Mutations in a minibinder against a muconolactone isomerase domain-containing protein

The target is a muconolactone isomerase domain-containing protein from Bacteroidota.

Target sequence: MHKYQVIFQFELDEELLSKVPQHRNFIGELIQKGIIDSYAISAESTQGWIVMNANSKKEVLQTLEKSPIYHKWVVEVEQLVIYDSQLYRFPKLVMN

Starting binder sequence: MSERIKELLREIEKEADPESWLLVQKLAKRRLGPGNEEALEMLEKGLEVFLKNMREERRKAAQ

Predicted structure:
């Protein structure tokens, strides 16, 4: 189990916008399951960032392909060796 | 800008989460430049479909 930084660019149009509600539900489920640690969208550009847990880059992509707007994304994935977050200051973390 | 688009934007601002509202604003800004009637019709339809889909997902989540 590793952490991955996902960096994506998207084309904003009416098709993408119309599917955002379903996409947000999909992302919310992944956050609830602990698969996604963080999800952010730029206020300044048409790009976003995800930190998520997986066993490989292939698994990251296979998970994200289930989003109804994945076909609108151009995606890069990098494995992280260090990921420090304010989220890990409060409860005991399960080490993995 | 059409009155219908203004009404849709007001409704979406009230009901949408911050991320969705930001995307709506970005798209509207791109379409409301110097006029293209077809672009305005596409925007209006897109906003209607977005609002419909957002309400449907909320309704499903309440079940």
């Amino acid at each position: 189990m590793h952490k991955y930084q996902v960096i994506f660019q998207f084309e904003l149009d009416e098709e993408l916008l119309s599917k955002v509600p379903q996409h947000r539900n999909f992302i919310g489920e992944l956050i609830q399951k602990g698969i996604i640690d963080s999800y952010a969208i730029s206020a300044e550009s048409t790009q976003g960032w995800i930190v998520m847990n997986a066993n490989s880059k292939k698994e990251v992509l296979q998970t994200l392909e289930k989003s109804p707007i994945y076909h609108k994304w151009v995606v890069e994935v990098e494995q992280l060796v260090i990921y420090d977050s304010q989220l890990y200051r409060f409860p005991k973390l399960v080490m993995n | 800008m059409s009155e219908r688009i203004k009404e849709l934007l007001r409704e979406i601002e009230k009901e949408a989460d911050p991320e969705s509202w930001l995307l709506v604003q970005k798209l509207a800004k791109r379409r409301l430049g110097p006029g293209n009637e077809e672009a305005l019709e596409m925007l209006e339809k897109g906003l209607e479909v977005f609002l419909k889909n957002m309400r449907e997902e909320r309704r499903k989540a309440a079940q």

All structures and outcomes described here are computed predictions, and none has been measured.

The first variant changes binder Pro34 to Glu and Phe50 to Ala, and is predicted to bind better than the starting design. Phe50 rests against target Leu17 and Pro21, whereas Ala reaches only Leu17. Binder Asp17 gains packing against target Arg24, and binder Glu19 against target Val20, so removing the ring may let the binder settle closer. Position 34 makes no lasting contact but could also contribute. This variant becomes the baseline.

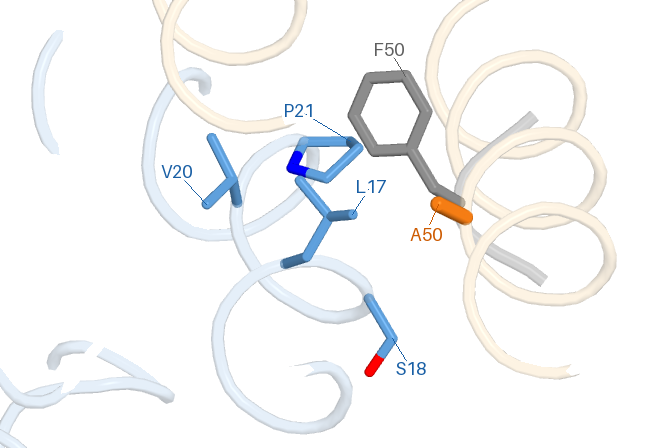
Phe50 to Ala near target Leu17, Ser18, Val20 and Pro21, with the old side chain gray, the new one orange and target residues blue. Throughout, dashed lines are the polar contacts of just the one model drawn; the discussion ignores those that don't recur across predictions.

Mutating binder Met42 to Arg and Glu57 to Met leaves predicted binding about the same. Arg42 lies against target Glu14 as Met did, without forming a salt bridge. Met57 still covers target Pro21 and Gln22, and trades a hydrogen bond to Asn25 for packing. Neither mutation is kept.

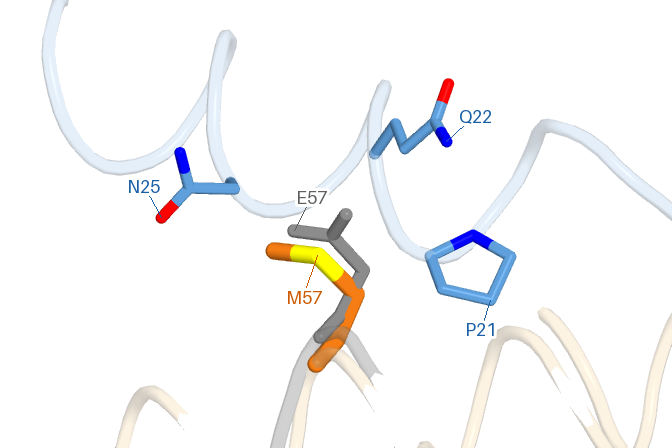
Glu57 to Met beside target Pro21, Gln22 and Asn25.

With Asp17 to Gln and Glu57 to Ser, the binder is predicted to bind far worse. Neutral Gln17 loses the loop's salt bridge to target Arg24, while Ser57 keeps the hydrogen bond to target Asn25 but gives up packing on Pro21 and Gln22. Either loss could matter, and the baseline stands.

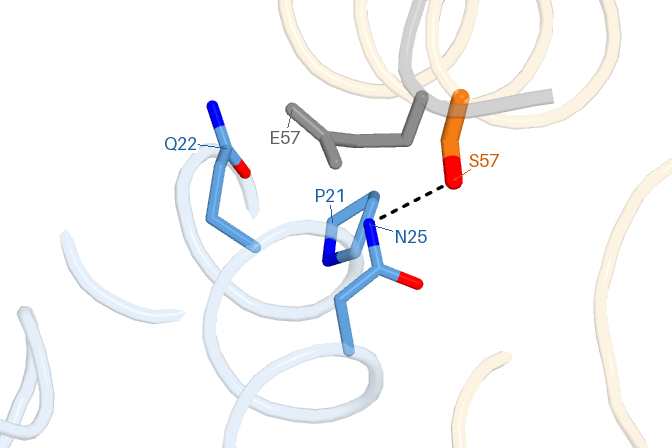
Glu57 to Ser beside target Pro21, Gln22 and Asn25.

A binder carrying Val24 to Thr and Arg58 to Lys is predicted to bind better. Thr is similar to Val in shape and likewise meets target Leu17, and position 58 has no consistent contact in either form. The contacts do not explain the gain. Both mutations enter the baseline.

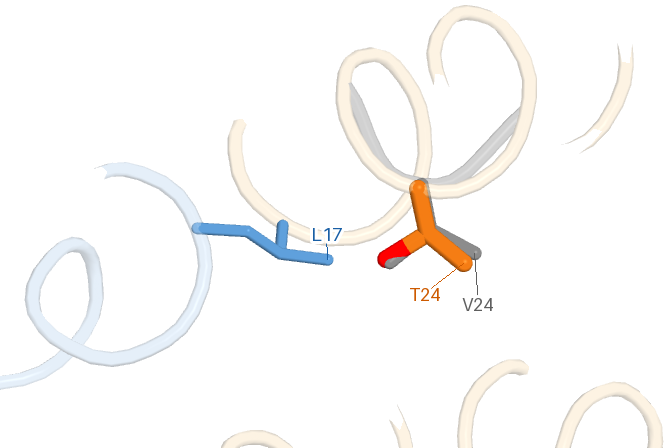
Val24 to Thr beside target Leu17.

Changing binder Asp17 to Glu and Ala50 to Thr gives a variant predicted to bind far worse. It cannot be placed reliably on the target, so its contacts are unknown. The longer acid may fit target Arg24 poorly, or branched Thr may crowd target Leu17. Both are discarded.

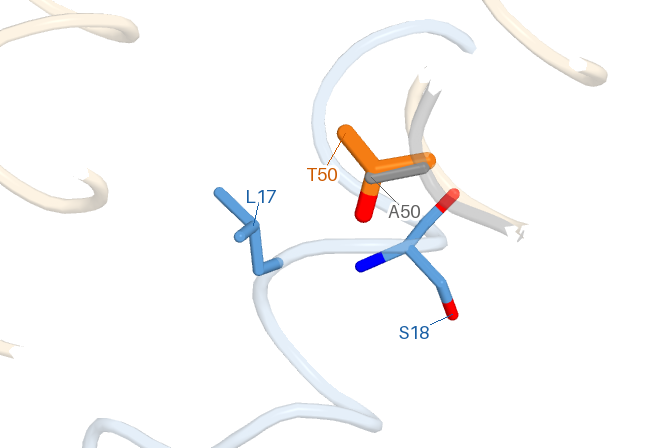
Ala50 to Thr near target Leu17 and Ser18, with the variant overlaid on the baseline pose.

Predicted binding is essentially unchanged when the binder takes Ser20 to Thr and Met42 to Arg. Thr20, like Ser, only grazes target Leu17, Val20 and Pro21, and Arg42 again preserves the packing on target Glu14. The baseline is retained.

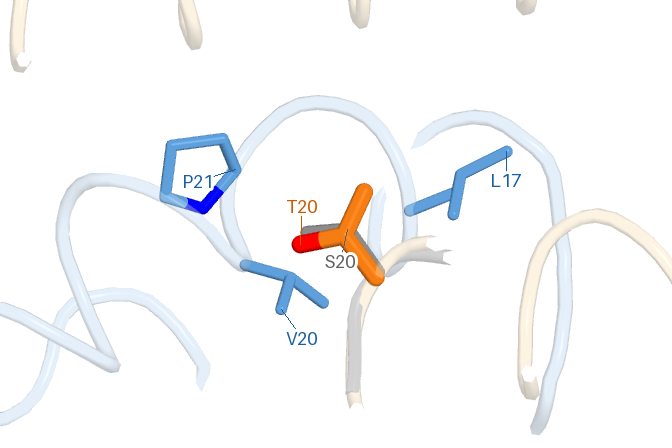
Ser20 to Thr near target Leu17, Val20 and Pro21.

Binder mutations Met54 to Ile and Glu57 to Ser yield a design predicted to bind better. Ile54 maintains the hydrophobic contact with target Pro21. Glu57 lay against target Pro21 and Gln22, whereas Ser only brushes Pro21 and Asn25, so no added contact explains the gain. Both are carried forward. That Ser57 is tolerated here suggests that Gln17 was the costly mutation when those two were paired.

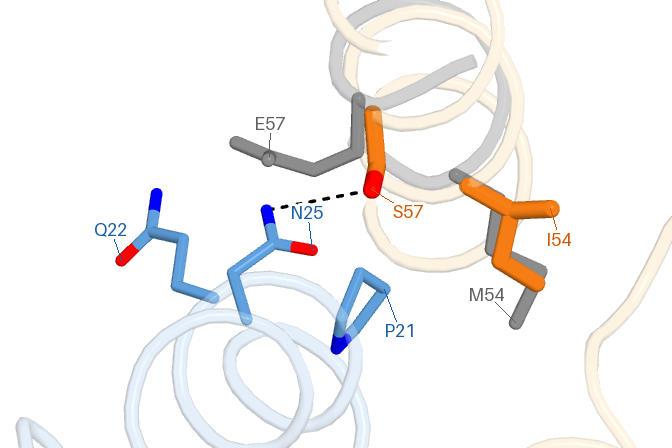
Met54 to Ile and Glu57 to Ser near target Pro21, Gln22 and Asn25.

After Asp17 to Tyr and Ser20 to Ile, the binder is predicted to bind far worse. Tyr17 leans on target Arg24 but cannot form the salt bridge. Ile20 packs against target Val20 and Pro21, and binder Asn53 and Ser57 also gain packing on that proline. The extra contact may fail to offset the lost charge pair, and the variant is dropped.

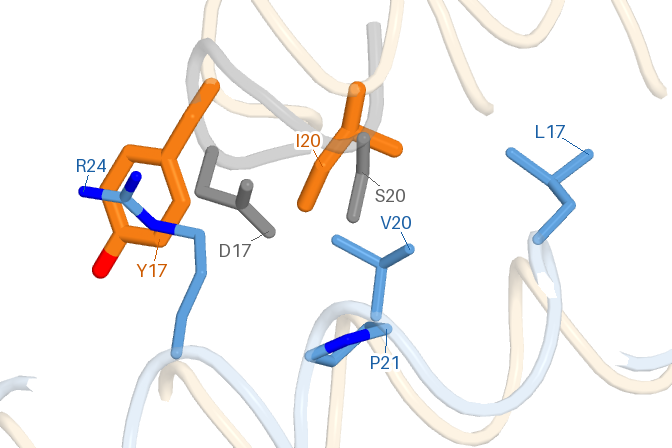
Asp17 to Tyr and Ser20 to Ile near target Leu17, Val20, Pro21 and Arg24.

The variant with binder Ser20 to Glu and Leu23 to Tyr is predicted to bind far worse. No dependable binding mode emerges, and it is set aside. In the baseline, Leu23 sits against target Phe10 and Leu12, and Ser20 lies near target Leu17, Val20 and Pro21. This nonpolar surface may accommodate a charge or a bulky phenol poorly.

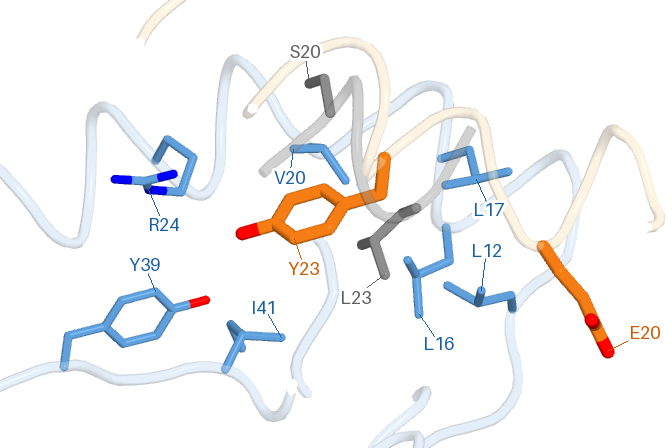
Ser20 to Glu and Leu23 to Tyr amid target residues including Leu12, Leu17, Val20 and Ile41.

Combining Asp17 to Glu with Arg31 to Gln produces a binder predicted to bind far worse. Glu17 retains both packing and the salt bridge with target Arg24, while Gln31 reduces a salt bridge with target Glu14 to a hydrogen bond. The lost charge pair is a plausible cause, but both variants containing Glu17 fare badly, so side-chain length may also count. Neither mutation is adopted.

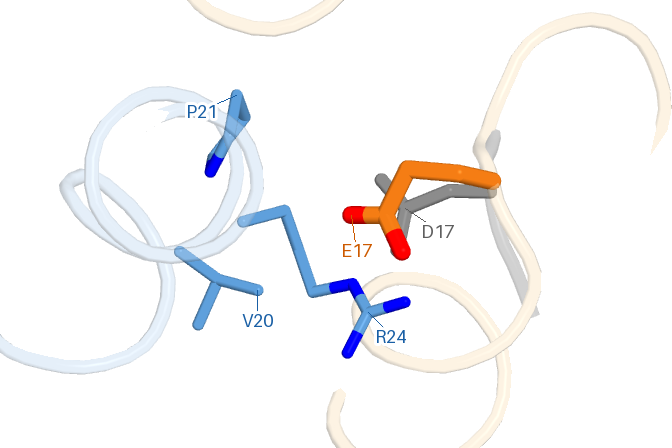
Asp17 to Glu near target Val20, Pro21 and Arg24.

With binder Leu27 to Met and Asn53 to Trp, the design is predicted to bind far worse. Its position on the target is uncertain, and the baseline stays. Leu27 spans target Leu12, Asp13, Glu14 and Leu17, and Asn53 hydrogen-bonds to the backbone of target Ser18. Flexible Met may fill the first site less well, or Trp may be too large for the second.

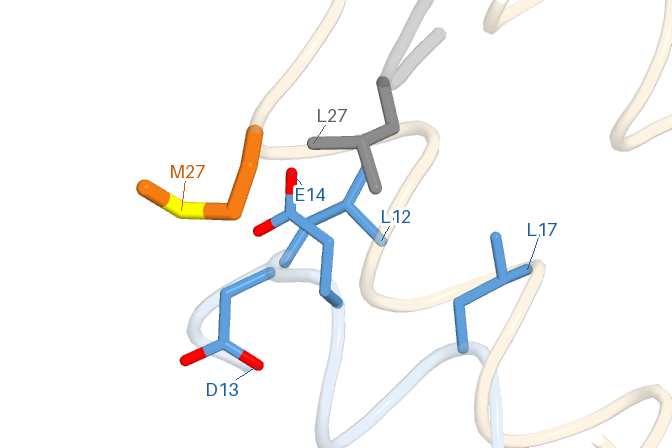
Leu27 to Met near target Leu12, Asp13, Glu14 and Leu17, with the variant overlaid on the baseline pose.

Mutating Glu19 to Asp and Leu22 to Ile gives a binder predicted to bind far worse. Glu19 lies against target Val20, Arg24, Tyr39 and Ile41, with a salt bridge to Arg24 and a hydrogen bond to Tyr39, while Leu22 only skims target Ile41 and Ser42. Neither replacement holds a contact. The binder shifts, its Asp17 losing target Arg24 and its Leu23 losing target Phe10. Asp probably lacks the reach needed at position 19, though Ile22 may contribute. Both are rejected.

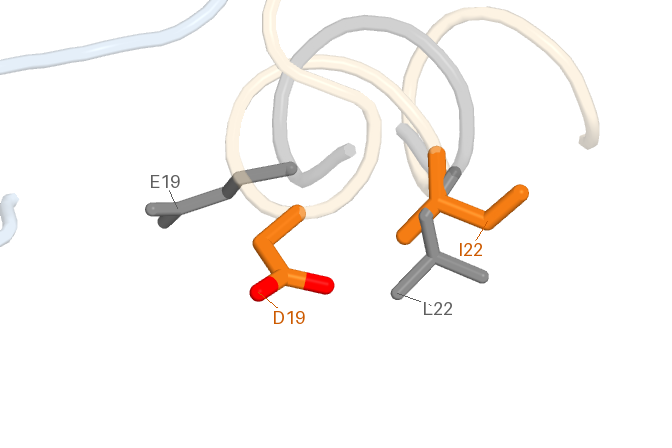
Glu19 to Asp and Leu22 to Ile, with the old binder overlaid on the new pose and no target residue close enough to draw.

Binder Arg30 to Trp and Met42 to Asn make little difference to predicted binding. Trp30 exchanges a hydrogen bond to the target Leu12 backbone for packing on Leu12 and Thr46, and Asn42 retains only a faint contact with target Glu14. Gains and losses may cancel, and the baseline is unchanged.

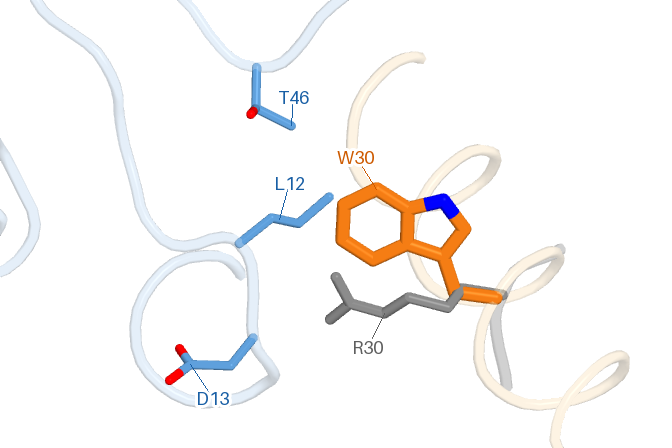
Arg30 to Trp near target Leu12, Asp13 and Thr46.

With Lys26 to Arg and Ala28 to Val, the binder is predicted to bind about as well as the baseline. Lys26 rests on target Leu12 and hydrogen-bonds to the Ala43 backbone. Arg instead rests on target Ala43 and bonds to the backbones of Ser42, Ala43 and Ser45, without evident net benefit. Position 28 makes no stable contact either way. Neither mutation is retained.

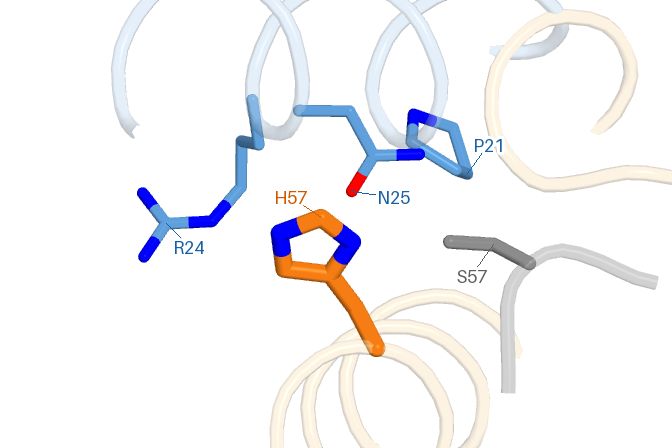
Ser57 to His near target Pro21, Arg24 and Asn25, with the variant overlaid on the baseline pose.

Between the Trp30 and Arg26 variants comes one with binder Leu43 to Tyr and Ser57 to His, which is predicted to bind far worse than the same baseline. It has no reliable placement and is not kept. Leu43 makes only glancing contact with target Glu14, as does Ser57 with target Pro21 and Asn25. The contacts do not explain the loss, although either ring could disturb the fit.

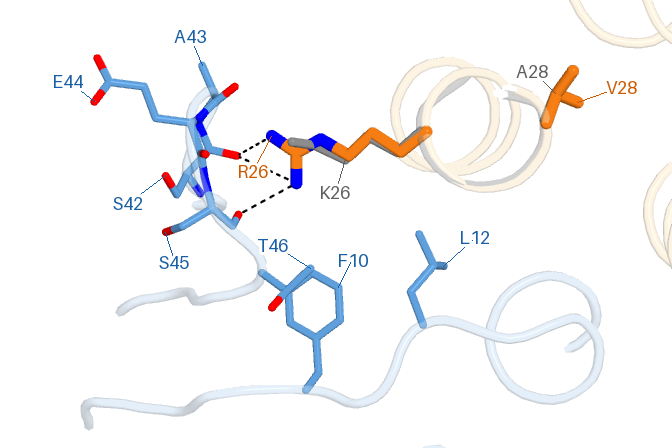
Lys26 to Arg and Ala28 to Val near target Phe10, Leu12 and Ser42 through Thr46.

A binder with Glu19 to Trp and Ser20 to Ile is predicted to bind far worse. Trp19 extends the packing to target Phe10 and His23 but forfeits the Arg24 salt bridge and Tyr39 hydrogen bond. Ile20 meets target Val20 and Pro21, and binder Ser57 gains contact with that proline, while binder Asp17, Thr24 and Lys26 lose packing. Bulk appears to be a poor substitute for the polar bonds, and the variant is discarded.

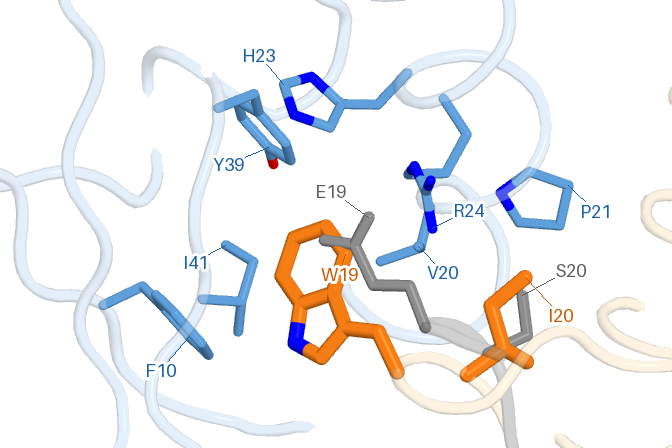
Glu19 to Trp and Ser20 to Ile amid target residues including Phe10, Val20, Arg24 and Tyr39.

The best design carries Val24 to Thr, Pro34 to Glu, Phe50 to Ala, Met54 to Ile, Glu57 to Ser and Arg58 to Lys. It is predicted to bind far better than the start, with a confidently modelled interface.

Final binder sequence: MSERIKELLREIEKEADPESWLLTQKLAKRRLGEGNEEALEMLEKGLEVALKNIRESKRKAAQ

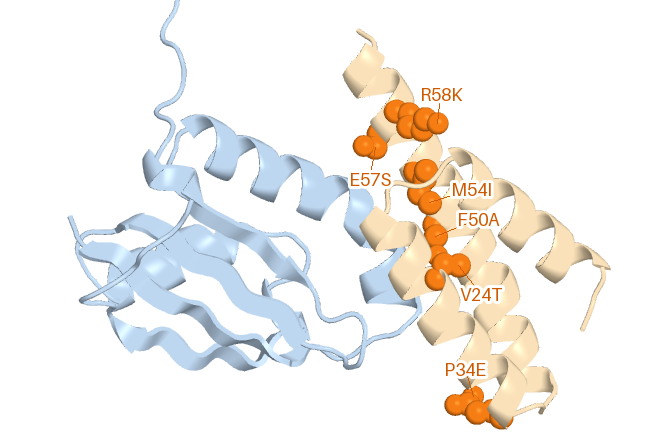
The final complex, with the target pale blue, the binder pale orange and mutated side chains as orange spheres.

The predictions favor a binder with Asp17 and Glu19 paired to target Arg24, Glu19 also bonded to target Tyr39, and Arg31 paired to target Glu14. They favor keeping binder Leu23 and Leu27 on the hydrophobic patch of target Phe10, Leu12 and Leu17, and binder Asn53 at the target Ser18 backbone. Around target Leu17 and Pro21, compact side chains do well, namely binder Thr24, Ala50, Ile54 and Ser57, while binder positions 26, 30 and 42 tolerate substitution. The changes to avoid are neutralizing or resizing either acid, taking position 20 beyond Ser or Thr, and trading salt bridges for aromatic bulk. Because every variant carries two mutations, these preferences for single positions remain inferences.